The target was a segment of human spectrin beta chain, non-erythrocytic 5 (SPTBN5). Its binding site combined a serine-rich strand and hydrophobic side chains on other strands with neighbouring loops and part of a helix.

Target sequence: TPTMEGSLEFKQHLLPGGRQPSSSSWDSCRGNLQGSSLSLFLDERMAAEKVASIALLDLTGARCERLRGRHGRKHTFSLRLTSGAEILFAAPSEEQAESWWRALGSTAA

Starting nanobody (VHH) sequence: DVQLVESGGGLVQPGGSLRLSCAASGFIFRSYAVGWFRQAPGKEREFIGGISIRGGTTFYAVSVKGRFTISRDNSKNTLYLQMNSLRPEDTAVYYCAAKTNFSWDLPSDYDYWGQGTLVTVSS

Predicted structure:
């Protein structure tokens, strides 16, 4: 049973090594947090079948911060990985963004 | 069987344009980040750019930025490379490749590779 799961939008702000992408925009996914790992799937069906995750993020040593309405979305938080990658997330509501932030923060510690 | 098949290579004059295609089969293309690489004679394979699962994130090597455009059509399982303002140094075999974790560093750890298509830029 995952610690947290649900619909998210995500945006690659920084690549590993802190490198900037040439362009980046928001995309949708289904997030699934288990243990120290956050898996992102293309949609609910892929998440339920655990097929072909579009990203698997190791949260060990990561930092998670609440952002308030940055980058064209309202209910946002960021995840900075030890690799230097930074991913922005947006949840469907402020309540869900808060829940994600708390779950990710307690896992990353 | 997983397949990535490049096409569209050929001989083109400096300053010209060429569009490469990469047809994918045997895997869930829309869940993979995809990219283009090239290898000139006597040189190591060079990453030239990549694109995320729905095209929301792109990255280009400095050597091609502004001249090359990567796009994808998930309904046709096809990756494209539009090459403009071609130079003799763009002469290489061009490969497409796919990986499961686009939000990761694009230049490494690709799971699937095509066999390549030759682009020659010469007078």
């Amino acid at each position: 049973t995952p610690t947290m799961e649900g619909s998210l939008e995500f945006k690659q702000h920084l690549l590993p090594g802190g490198r900037q992408p040439s362009s980046s925009s928001w995309d949708s996914c289904r997030g699934n947090l288990q243990g120290s790992s956050l898996s992102l799937f293309l949609d609910e069906r892929m998440a339920a079948e655990k097929v072909a995750s579009i990203a698997l993020l190791d949260l060990t040593g990561a930092r998670c911060e609440r952002l308030r309405g940055r980058h064209g979305r309202k209910h946002t938080f960021s995840l900075r990985l030890t690799s230097g990658a930074e991913i922005l997330f947006a949840a469907p509501s402020e309540e869900q963004a808060e829940s994600w932030w708390r779950a990710l923060g307690s896992t990353a510690a | 069987d997983v397949q990535l098949v490049e096409s569209g290579g050929g001989l083109v004059q400096p300053g010209g344009s060429l569009r490469l295609s990469c047809a994918a089969s045997g895997f869930i293309f829309r869940s993979y980040a995809v990219g283009w690489f090239r290898q000139a004679p006597g040189k190591e394979r060079e990453f030239i750019g990549g694109i995320s699962i729905r095209g929301g994130t792109t990255f280009y090597a400095v050597s091609v930025k502004g001249r090359f455009t990567i796009s994808r059509d998930n309904s046709k399982n096809t990756l494209y490379l539009q090459m403009n303002s071609l130079r003799p140094e763009d002469t290489a075999v061009y490969y497409c490749a796919a990986k499961t974790n686009f939000s990761w560093d694009l230049p490494s750890d690709y799971d699937y590779w095509g066999q390549g298509t030759l682009v020659t830029v010469s007078s």

Residues were numbered sequentially along each chain, without an antibody numbering scheme. All structures, and every gain, loss or lack of change in binding, were computed rather than measured.

In the starting model, the binder's CDR2 paired with the target backbone along S22 to S25, and its R54 formed a salt bridge with target D27. CDR1 lay against target L42, M46 and A52, while CDR3 reached target R19. Each step edited the incumbent, the best design up to that point, and was compared with it.

## Step 1: D105E

D105E in CDR3 was predicted to improve binding and was carried forward. Both aspartate and glutamate formed a salt bridge with target R19. The extra methylene may have let the carboxylate meet the arginine with less strain, although the contacts themselves did not distinguish the two.

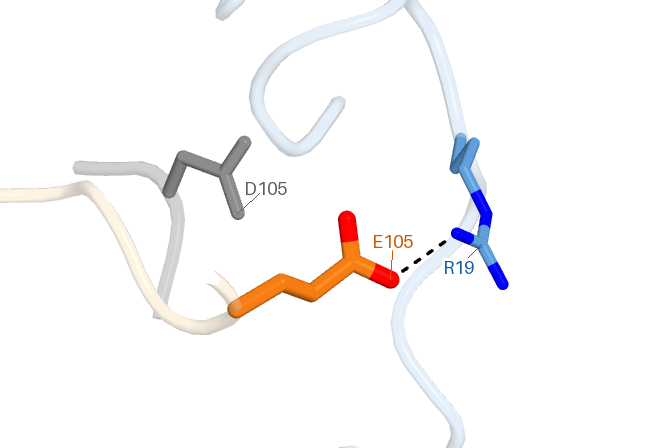
D105E beside target R19 (blue), with the old side chain in gray, the new one in orange and the old binder laid onto the new pose. Here and below, any dashes link polar atoms that lie close in one sampled model; the discussion ignores those that don't recur across predictions.

## Step 2: F59H

With F59H in CDR2, predicted binding was probably reduced, so the incumbent stood. Phenylalanine had rested against target L15 and P21, whereas histidine found no lasting partner. The binder shifted, and its T57, T58 and Y60 lost contacts along target S22 to S24. A smaller, more polar ring may have covered the nonpolar patch less well.

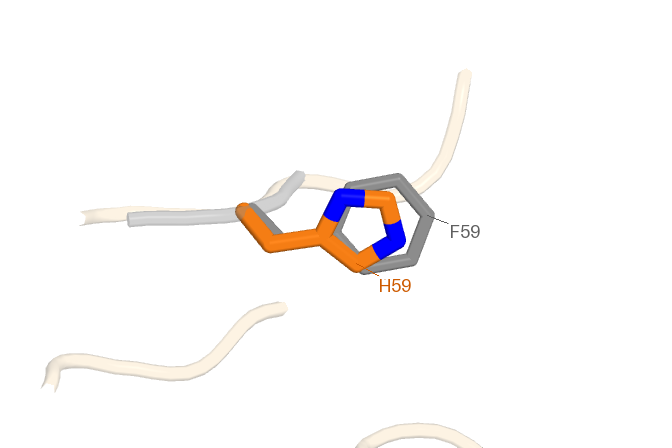
F59H, with the old binder laid onto the new pose and no target residue near enough to be drawn.

## Step 3: W104Y

Predicted affinity fell sharply with W104Y in CDR3, and the edit was dropped. Tryptophan had hydrogen-bonded to target Q12 while leaning on target L15; the tyrosine variant could not be placed reliably. The indole offers a broad nonpolar face and an NH donor in an arrangement that tyrosine presumably could not reproduce.

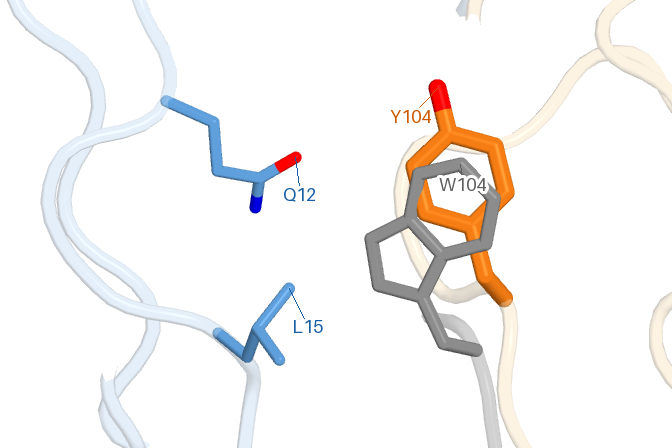
W104Y with target Q12 and L15.

## Step 4: G56L

G56L in CDR2 left predicted binding essentially unchanged, and glycine was retained. The main-chain hydrogen bond to the backbone of target S25 survived, but the bond to its side chain did not. Leucine added packing against target S25 and D27, and binder E105 settled against target R19. These gains and losses may have offset each other.

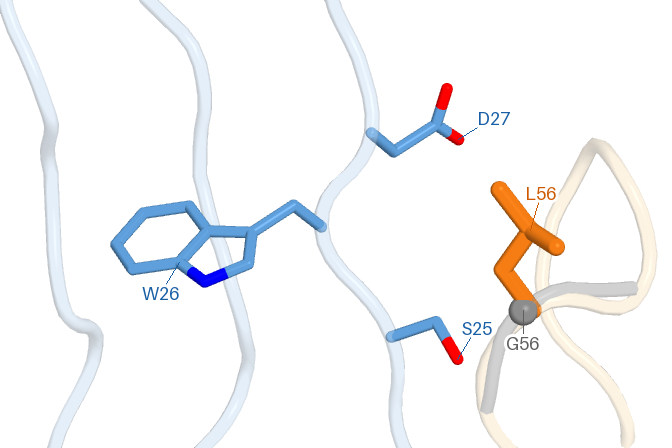
G56L with target S25, W26 and D27.

## Step 5: F59Y

Predicted affinity rose with F59Y, which joined D105E in the incumbent. Tyrosine preserved the ring's contacts with target L15 and P21 and added a hydrogen bond to target R19. Unlike histidine, it supplied a polar group while keeping the six-membered ring, which plausibly suited a nonpolar patch bordered by arginine.

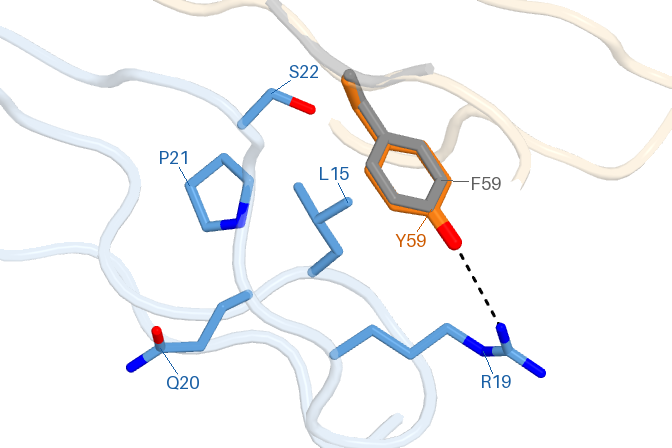
F59Y among target L15, R19, Q20, P21 and S22.

## Step 6: N101V

N101V in CDR3 was predicted to impair binding and was not kept. Asparagine had only grazed target I54 and A55, and valine made no persistent contact. Although CDR2 gained hydrogen bonds to target S23 and S24, the backbone bond from binder T100 to target A55 disappeared. Binder Y59 also lost its bond to target R19, and binder I28 left target A52. Branched valine may have disturbed the loop's conformation.

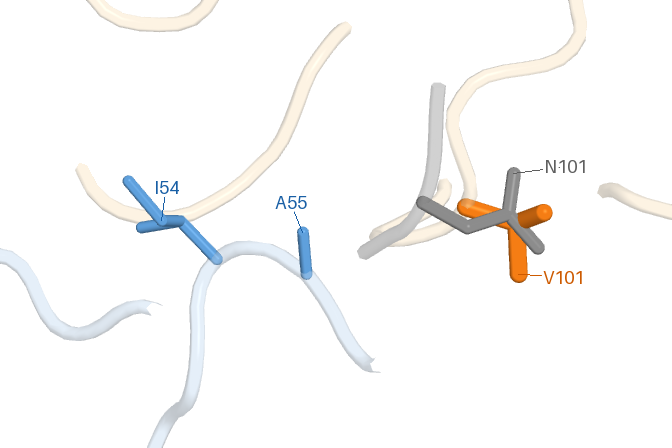
N101V beside target I54 and A55.

## Step 7: N101A

N101A reduced predicted binding, so asparagine remained. Alanine only brushed target I54. Binder R54 and T57 gained contacts, but the CDR3 backbone lost its hydrogen bonds from T100 to target A55 and from F102 to target Q12, and binder I28 again left target A52. As with valine, the cost seemed to arise mainly in the surrounding loop.

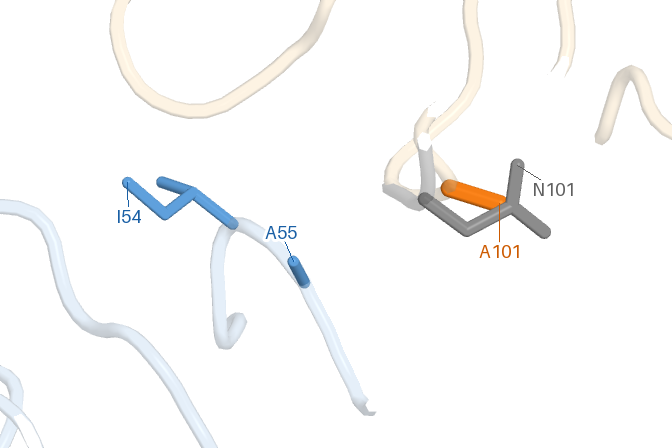
N101A beside target I54 and A55.

## Step 8: T57Q

T57Q in CDR2 caused a large fall in predicted affinity and was discarded. Threonine had sat against target P21 and hydrogen-bonded to target S24; with glutamine, no dependable binding arrangement emerged. The longer side chain may not have fitted where the two backbones ran close together.

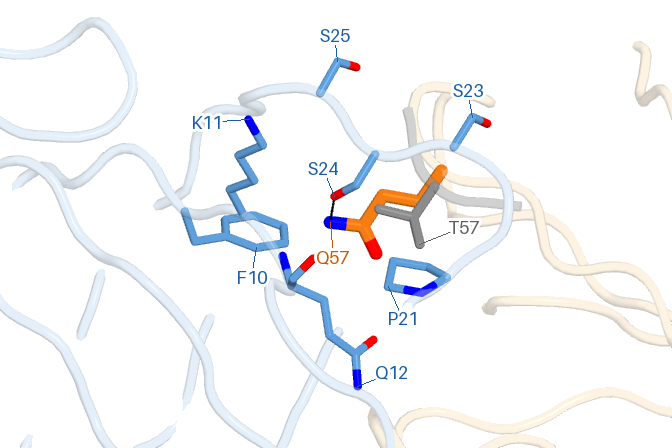
T57Q with nearby target residues, including Q12, P21 and S23 to S25.

## Step 9: W104Y

W104Y, now tested with Y59 present, was again predicted to impair binding severely, and tryptophan stayed. The incumbent's indole engaged target Q12 and L15, whereas the variant's position on the target was uncertain. The repeated result suggested that an aromatic ring alone was insufficient here.

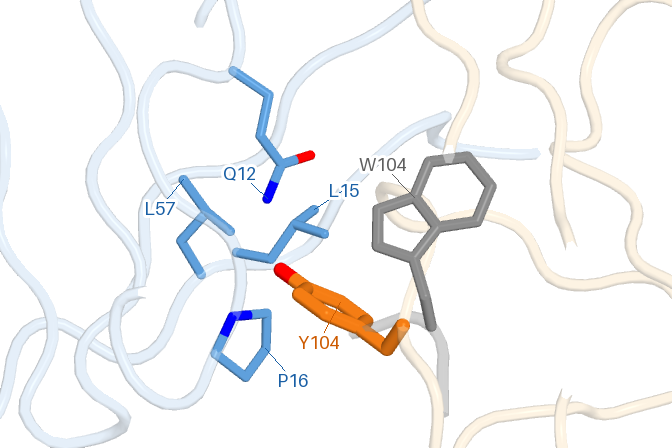
W104Y with target Q12, L15, P16 and L57.

## Step 10: R30I

Predicted binding was greatly reduced by R30I in CDR1, and the edit was rejected. Arginine had lain against target L42, close to the like charge of target R45. Isoleucine removed that potential repulsion, yet no reliable complex resulted. Arginine's reach may have mattered more, and it had formed a salt bridge with target D43 in the starting model, but the incumbent's contacts did not explain so large a loss.

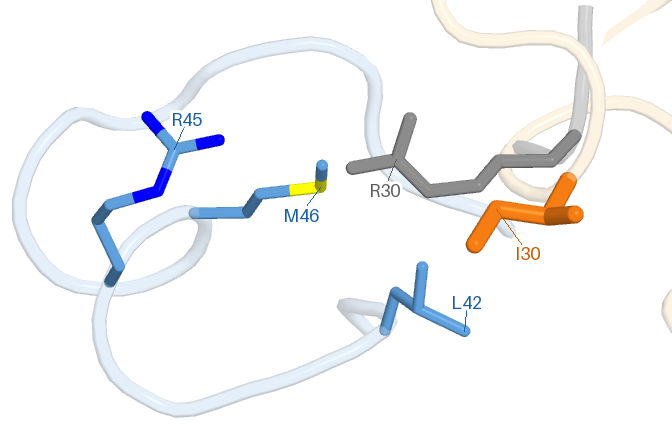
R30I near target L42, R45 and M46.

## Step 11: N101G

N101G produced a large rise in predicted affinity and entered the incumbent. In place of asparagine's glancing contacts, glycine formed a backbone-to-backbone hydrogen bond with target I54. Binder T100 exchanged its backbone bond to target A55 for packing against I54, while binder T57 lost its packing against target S24. Smaller size alone was an unlikely cause, since alanine had fared worse than asparagine. Glycine probably allowed a close approach or backbone conformation unavailable to the other residues.

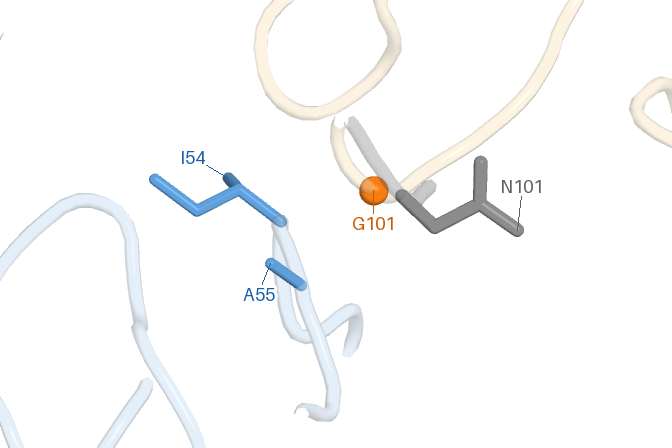
N101G beside target I54 and A55.

## Step 12: G56F

Predicted binding was about the same with G56F, which was not adopted. Phenylalanine kept the backbone's hydrogen bonds to target S25 and added contact with target D27, and binder T57 regained its packing against target S24. However, binder I28 and S31 lost contact with target A52, and binder T58 lost a hydrogen bond to target S23, perhaps cancelling any benefit.

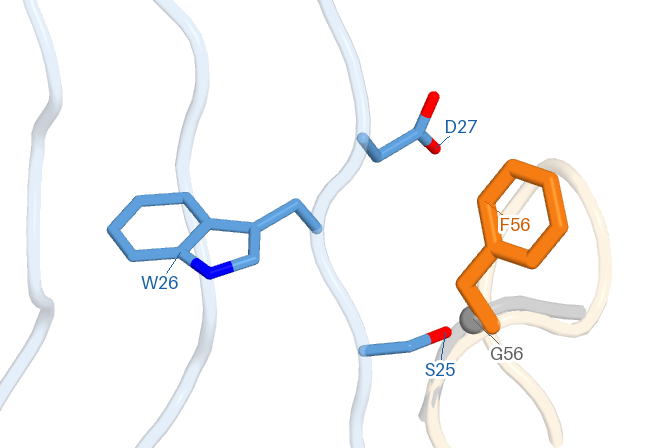
G56F with target S25, W26 and D27.

## Step 13: I53N

Predicted affinity fell with I53N in CDR2, so isoleucine was kept. It had spanned target D27 and I54, whereas asparagine reached only I54. A polar amide was probably a poorer partner for that hydrophobic side chain and more costly to remove from water.

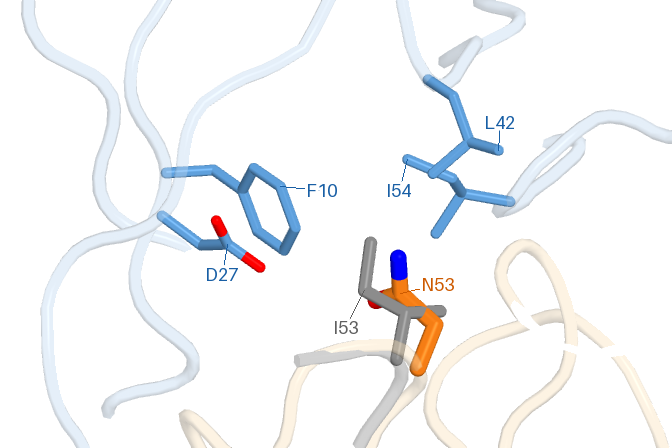
I53N among target F10, D27, L42 and I54.

## Step 14: G56Y

G56Y made no appreciable difference to predicted binding, and the incumbent stood. The hydrogen bonds to target S25 persisted, and the ring lay against target D27. Binder T57 regained packing against target S24, while binder T58 lost a bond to target S23. Together with leucine and phenylalanine, tyrosine suggested that this position contributed mainly through its backbone.

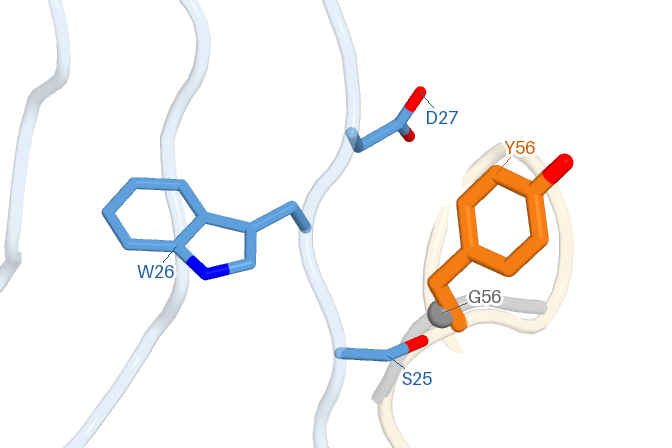
G56Y with target S25, W26 and D27.

## Best design and target preferences

The best design was D105E+F59Y+N101G, with a confidently modelled interface and predicted binding greatly improved over the start.

Final sequence: DVQLVESGGGLVQPGGSLRLSCAASGFIFRSYAVGWFRQAPGKEREFIGGISIRGGTTYYAVSVKGRFTISRDNSKNTLYLQMNSLRPEDTAVYYCAAKTGFSWELPSDYDYWGQGTLVTVSS

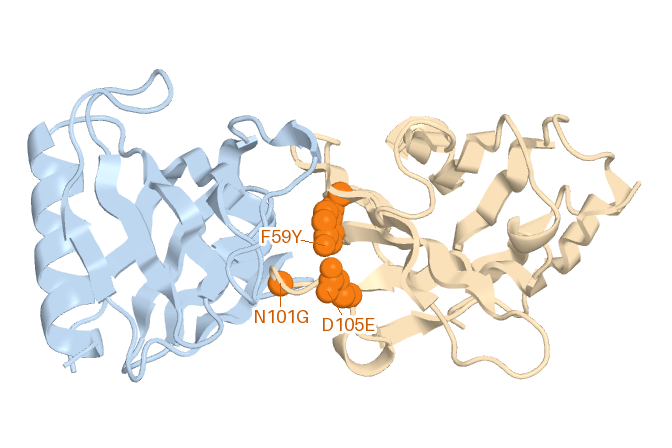
The final complex, with the target in pale blue, the binder in pale orange and side chains that differ from the start as orange spheres.

In CDR2, the predictions favored backbone pairing from G56 and T58 to the target's serine-rich stretch, with a compact threonine at 57, a hydrophobic isoleucine at 53 and a six-membered aromatic ring at 59. Tyrosine ranked best at 59, although the final model retained only its contact with target L15. Binder R54, which was never varied, supplied the salt bridge to target D27.

In CDR3, they favored glycine at 101 against the backbone of target I54, tryptophan at 104 for target Q12 and L15, and glutamate at 105 for target R19. Binder F102, also unedited, occupied a hydrophobic patch that included target F10, L40, A55, L57 and I87. In CDR1, arginine was preferred at 30 despite the nearby positive charge.

Larger side chains at binder position 56 brought no predicted gain. The predictions argued most strongly against isoleucine at 30, glutamine at 57 and tyrosine at 104. They also disfavored asparagine at 53, valine or alanine at 101 and, less certainly, histidine at 59.